Designing a minibinder against the toxin RelE

The starting design is a helical minibinder of 93 residues, set against the addiction module toxin RelE from an unclassified Chloroflexota bacterium.

Target sequence: MSYNIKISRKAEKEIAHLPSKIRRQVVEKILSLENNPYSQDIKQLKGEKDAYRVDSGEYRILFYLDNQVKEVTIFRVKHRRDVYRNL

Starting design: SSVLEKVLKILEKFAAEAKKMLEENDDEDDEENRALLEKKAPKVKKKVEKMLKGSSDPKAQKILTRIKRYKSKGNLPYWLFLVALKDMIEEEQ

Predicted structure:
């Protein structure tokens, strides 16, 4: 059963400005969440029940997961070095 | 030039437009610009798909297969899919 992927406005801009090879890899990782997020190497964010991350190389893809409606909402895509600065 | 070079030029133009229209520092216009990109993207997708259908190049057919599997709901927005498609073609060139 597939999940619907939604992307926040902030994440869209972050993805649009990634270098080409990195953006391709990030987009492929995001699409892989459509099939089953739990089959990927996802990690729950500390202190957040519904927030998760998955890595694509040095970049982290942060998302909310709503199993009731089978929806993944990507809300940030950041270099792992930068995640702690703005979260 | 080959069909893939022509398709790449079309997608490069679209990707450059998307990057310019979605600049991080201009939130006031973002929703209008995103809506314009999303309105334009299906037309660009159809044009690229038509060009690829006419080619016997195995790489063109691989790309066409990926385009045909794309679903607008439950996948990326159209504009972002096209940008990712440009990245894929660029890597194979």
């Amino acid at each position: 059963m597939s999940y619907n992927i939604k992307i926040s406005r902030k994440a869209e801009k972050e993805i649009a400005h990634l270098p080409s090879k990195i953006r391709r890899q990030v987009v492929e990782k995001i699409l892989s969440l459509e099939n089953n997020p739990y089959s990927q190497d996802i990690k729950q964010l500390k202190g957040e029940k519904d927030a998760y991350r998955v890595d694509s190389g040095e970049y982290r893809i942060l998302f909310y997961l709503d199993n009731q409606v089978k929806e993944v909402t990507i809300f940030r895509v950041k270099h792992r070095r930068d995640v702690y600065r703005n979260l | 030039s080959s069909v893939l070079e022509k398709v790449l030029k079309i997608l490069e133009k679209f990707a450059a437009e998307a990057k310019k229209m979605l600049e991080e520092n201009d939130d006031e216009d973002d929703e209008e610009n995103r809506a314009l990109l999303e309105k334009k993207a299906p037309k660009v997708k159809k044009k690229v798909e038509k060009m690829l259908k006419g080619s016997s190049d195995p790489k063109a057919q691989k790309i066409l297969t990926r385009i045909k599997r794309y679903k607008s709901k439950g996948n990326l927005p159209y504009w972002l899919f096209l940008v990712a498609l440009k990245d894929m073609i660029e890597e194979e060139q």

The binder lies against a mostly helical face of the target. Its fourth helix places Trp79 on the target's Glu12 and Ala16, Leu80 on the target's Ile15 and Ala84 on the target's Val27, while Asp87 and Glu91 form salt bridges with the target's Arg23 and Arg24. Its second helix meets the target's Arg9, Glu12 and Lys13.

All structures and outcomes here are computed, not measured in an assay. Each candidate is compared with the baseline, the best design so far. Residues belong to the binder unless marked as the target's.

1. The first candidate has lysine in place of Arg66 and leucine in place of Lys86. The predicted call is reduced binding. Leu86 removes a positive charge near the target's Arg23 but makes no steady contact, and Lys66 loses arginine's salt bridge to the target's Glu28. That loss may outweigh any relief from repulsion, though the two effects cannot be separated.

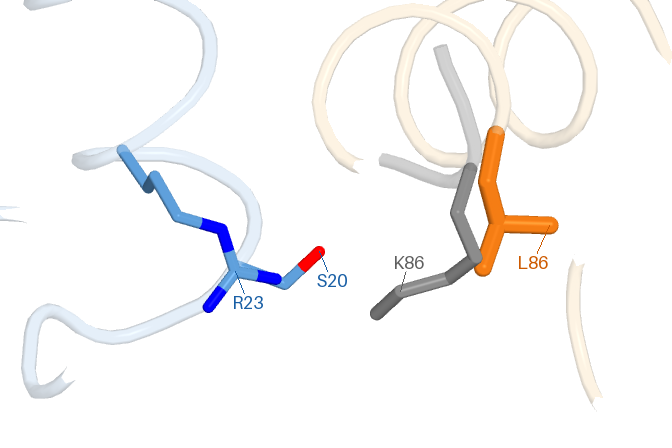
Leucine in place of Lys86 near the target's Ser20 and Arg23, with the old side chain gray, the new one orange and target residues blue. Only one of the repeated predictions is pictured each time, with dashes for its possible hydrogen bonds; the discussion ignores those that don't recur across predictions.

2. For the binder in complex with the target, tyrosine in place of Trp79 is predicted to lower affinity. Tryptophan packs on the target's Glu12 and Ala16, whereas the tyrosine variant cannot be placed with confidence. A single aromatic ring may cover too little of this patch.

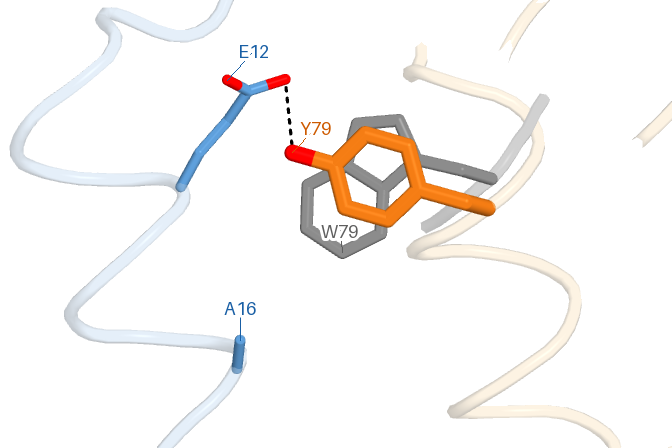
Tyrosine in place of Trp79, with the target's Glu12 and Ala16.

3. Consider tryptophan in place of Arg34, which is expected to improve binding. Arginine forms a salt bridge with the target's Glu12 but sits close to the like-charged target Arg9. Tryptophan instead packs across the target's Arg9, Glu12 and Lys13, whose carbon-rich stems plausibly suit a broad ring. Leu22 also gains packing on the target's Ala16, and Trp79 and Asn75 gain hydrogen bonds to the target's Glu12 and Glu34, respectively. This becomes the baseline.

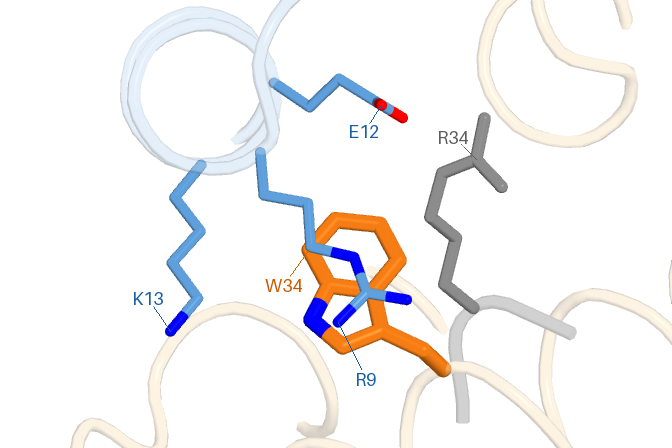
Tryptophan in place of Arg34, with the target's Arg9, Glu12 and Lys13.

4. With arginine in place of Leu22 and phenylalanine in place of Leu76, the modelled interface becomes weaker. Arg22 trades packing on the target's Lys13 and Ala16 for a hydrogen bond to the target's His17. Phe76 keeps leucine's partners and also reaches the target's Ile5, Ile7 and Ile30, but the binder shifts and Leu80 leaves the target's Val27. More contacts at one position need not mean a better overall fit.

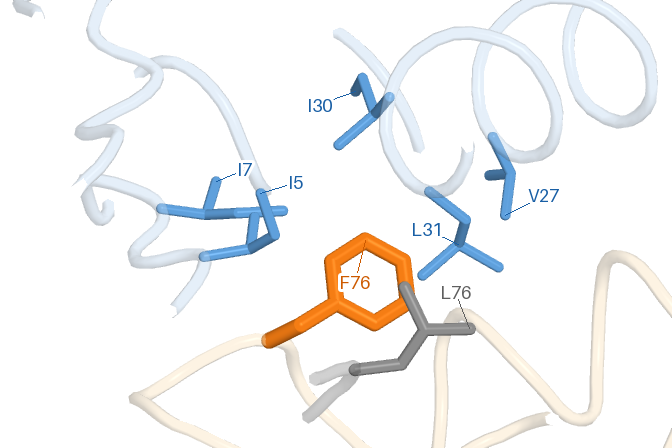
Phenylalanine in place of Leu76, with the target's Ile5, Ile7, Val27, Ile30 and Leu31.

5. This candidate has aspartate in place of Asn25 and glutamine in place of Glu31. The prediction is greatly reduced binding. Position 25 only grazes the target's Lys13 before and after, while neutral Gln31 loses the salt bridge to the target's Arg9. The missing charge is the likelier cause, although it is not tested alone.

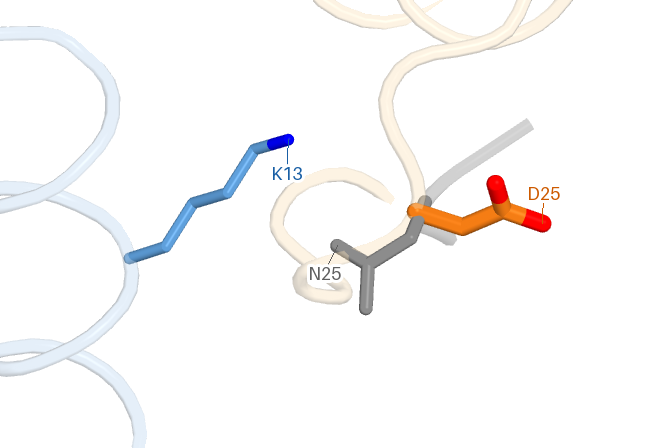
Aspartate in place of Asn25, with the target's Lys13.

6. In the complex, glutamine in place of Trp34 lowers predicted affinity sharply. Glutamine hydrogen-bonds to the target's Glu12 and to the backbone of its Arg9, but retains packing only on that arginine. Since glutamine is also uncharged, tryptophan's advantage probably owes much to its broad surface, beyond simply removing repulsion.

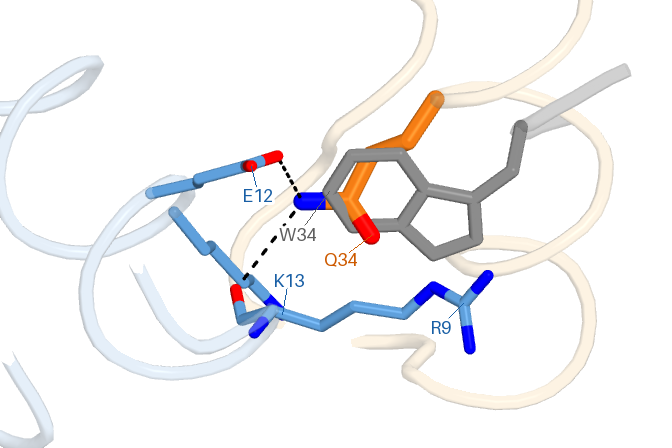
Glutamine in place of Trp34, with the target's Arg9, Glu12 and Lys13.

7. Consider tryptophan in place of both Asn25 and Glu31, which is predicted to worsen binding greatly. Asn25 only brushes the target's Lys13, and Glu31 pairs with the target's Arg9. The variant has no reliable placement, so its contacts cannot be read; added bulk and the lost charge are both possible causes.

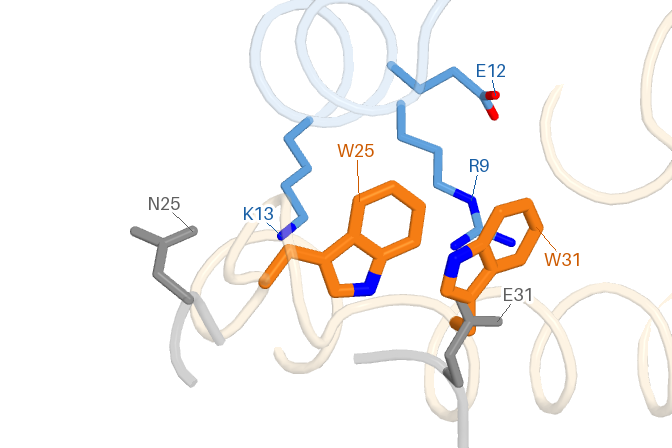
Tryptophan in place of Asn25 and Glu31, laid onto the baseline's pose, with the target's Arg9, Glu12 and Lys13.

8. With methionine in place of Trp79, the computed interface becomes much weaker. Tryptophan packs on the target's Glu12 and Ala16 and hydrogen-bonds to that glutamate, while the variant's position is uncertain. Methionine is hydrophobic too, but has neither a flat ring nor a side-chain hydrogen-bond donor.

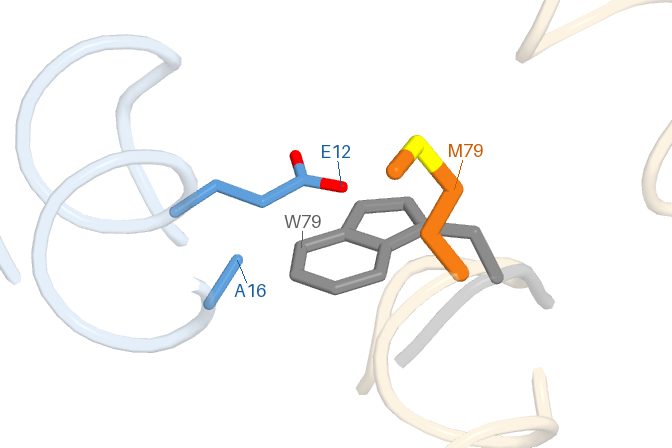
Methionine in place of Trp79, with the target's Glu12 and Ala16.

9. Here glycine stands in place of Lys73 and alanine in place of Leu80. The predicted call is a large drop in binding. Gly73 loses a salt bridge to the target's Glu34, and Ala80 still touches the target's Ile15 but no longer reaches its Val27. The binder shifts, and Leu76 leaves the target's Leu31. Either truncation could be responsible.

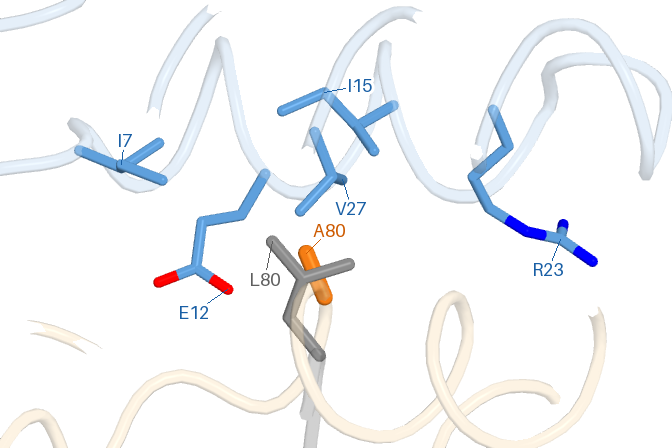
Alanine in place of Leu80, with the target's Ile7, Glu12, Ile15, Arg23 and Val27.

10. For the bound complex, aspartate in place of Glu28 together with valine in place of Ala84 is predicted to enhance affinity. Position 28 makes no steady contact in either form. Ala84 has none in the current baseline either, but the larger valine packs on the target's Val27. Tyr70 also gains packing on that residue and a hydrogen bond to the target's Glu28. Better hydrophobic filling is a plausible explanation, though valine is not tested alone. Both mutations enter the baseline.

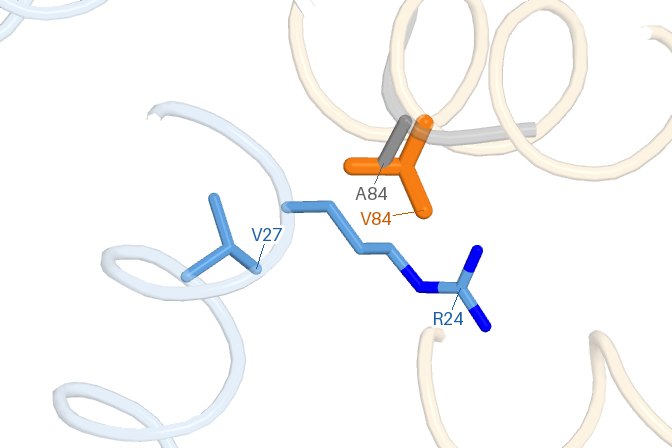
Valine in place of Ala84, with the target's Arg24 and Val27.

11. Consider threonine in place of Asn75, which is expected to leave binding about the same. Both side chains hydrogen-bond to the target's Glu34, suggesting that either small polar residue serves in this loop. Threonine's extra packing on the target's Leu31 brings no clear benefit, and the baseline keeps asparagine.

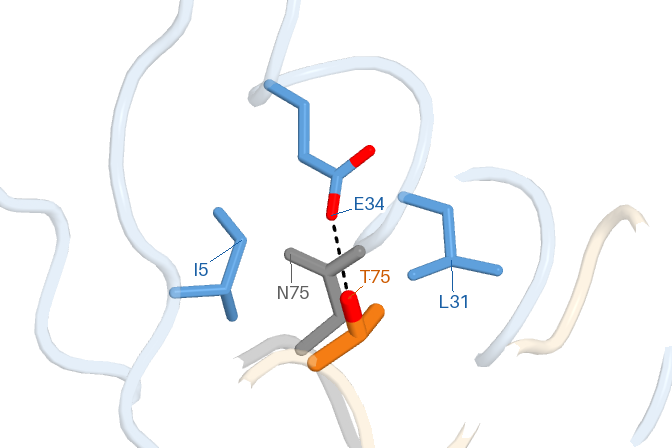
Threonine in place of Asn75, with the target's Ile5, Leu31 and Glu34.

12. With methionine in place of Trp79, now on the newer baseline, the predicted interface again becomes much weaker. Methionine only skims the target's Glu12, losing the hydrogen bond and the packing on the target's Ala16. Lys19, Leu22 and Asp30 lose contacts too, which suggests that tryptophan helps seat the neighbouring helices.

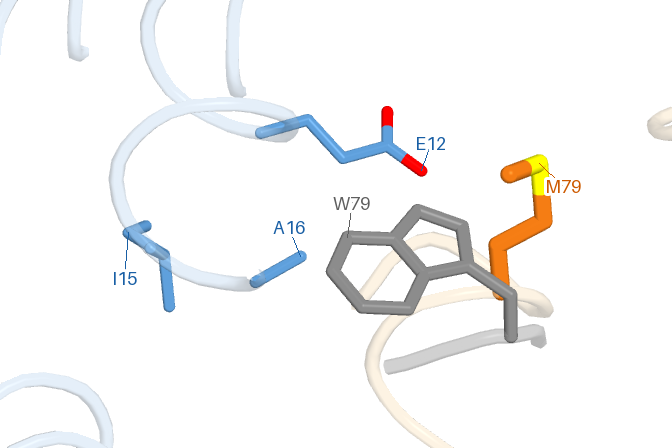
Methionine in place of Trp79, with the target's Glu12, Ile15 and Ala16.

13. This candidate has serine in place of Thr65. The prediction is essentially unchanged binding. Neither residue, in the third helix, steadily touches the target. Leu80 loses packing on the target's Arg23 at no evident cost, and the baseline stands.

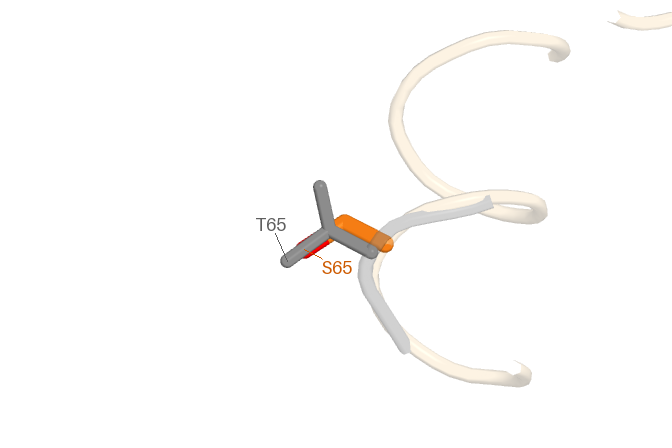
Serine in place of Thr65, with no target residue close enough to be drawn.

14. In complex with the target, the variant with glutamine in place of Glu23 and leucine in place of Pro77 has far lower predicted affinity. Gln23 turns a glancing contact with the target's Lys13 into a backbone hydrogen bond, and Leu77 packs on the target's Glu12 as proline does. These local contacts do not explain the drop. Asn75 and Leu76 each lose a contact, so proline may help shape their loop.

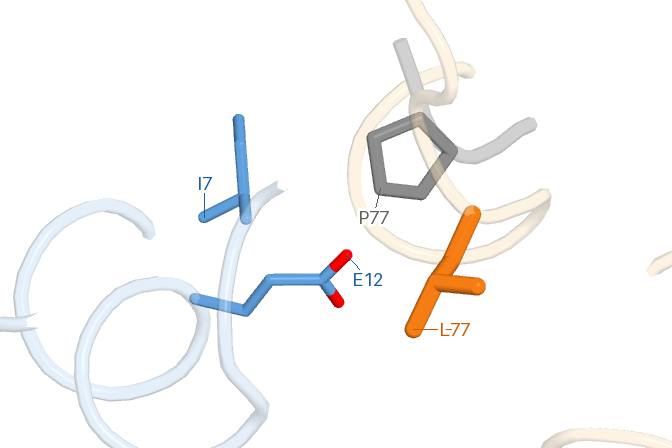
Leucine in place of Pro77, with the target's Ile7 and Glu12.

15. Consider tyrosine in place of Glu31 and arginine in place of Glu91, which are expected to worsen binding severely. Two salt bridges disappear: Tyr31 hardly meets the target's Arg9, and Arg91 puts a positive charge beside the target's Arg24. These arginines appear to prefer acidic partners, though each mutation's share is unknown.

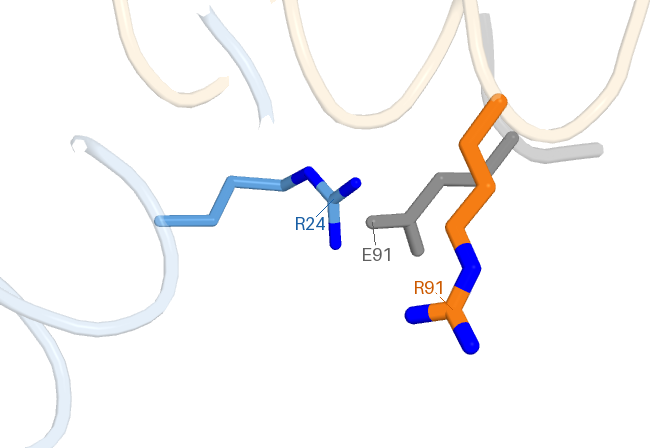
Arginine in place of Glu91, with the target's Arg24.

16. With asparagine in place of Lys19 and tyrosine in place of Glu91, the modelled interface becomes weaker. Asn19 swaps packing on the target's His17 for a hydrogen bond, while Tyr91 gives up the salt bridge and only brushes the target's Arg24. Trp79 also loses its hydrogen bond. The result again fits a preference for an acid at 91, without isolating it.

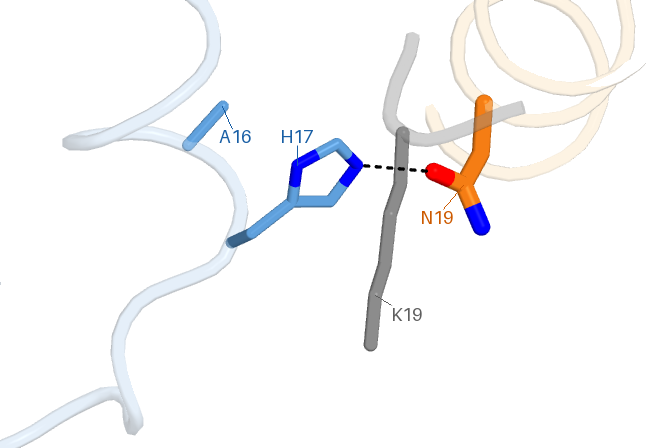
Asparagine in place of Lys19, with the target's Ala16 and His17.

17. This candidate has alanine in place of Lys9. The predicted call is no appreciable change in binding. This position in the first helix makes no steady target contact with either side chain, and the baseline keeps lysine.

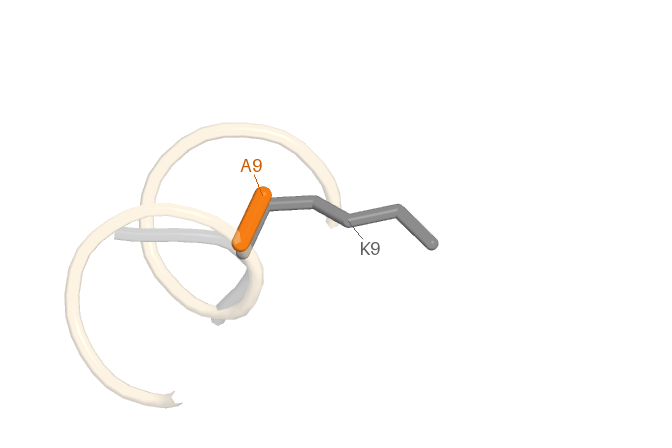
Alanine in place of Lys9, with no target residue close enough to be drawn.

The best design overall is candidate 10, with tryptophan in place of Arg34, aspartate in place of Glu28 and valine in place of Ala84. It is predicted to bind far better than the starting design, and its interface is modelled with confidence.

Final design: SSVLEKVLKILEKFAAEAKKMLEENDDDDDEENWALLEKKAPKVKKKVEKMLKGSSDPKAQKILTRIKRYKSKGNLPYWLFLVVLKDMIEEEQ

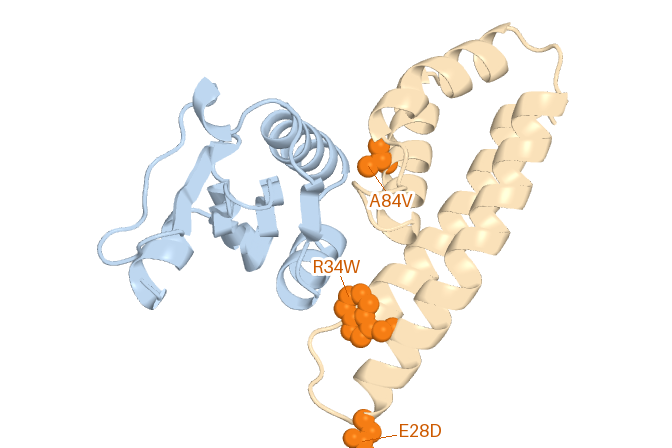
The whole final complex, with the target pale blue, the binder pale orange and the side chains that differ from the start as orange spheres.

The predictions favor two tryptophans around the target's Glu12: Trp34 across the target's Arg9, Glu12 and Lys13, and Trp79 on the target's Glu12 and Ala16. These preferences have the firmest support, from single mutations. Paired mutations suggest aliphatic side chains, Leu76, Leu80 and Val84, for the patch formed by the target's Ile15, Val27 and Leu31, and glutamates at 31 and 91 for the target's Arg9 and Arg24. Asp30 and Asp87 also form salt bridges but remain untested. Position 75 accepts asparagine or threonine, while 9 and 65 tolerate the substitutions tried. The predictions argue against shrinking either tryptophan and, more tentatively, against removing the glutamates that face arginines, shortening Leu80, or replacing Leu22 or Pro77.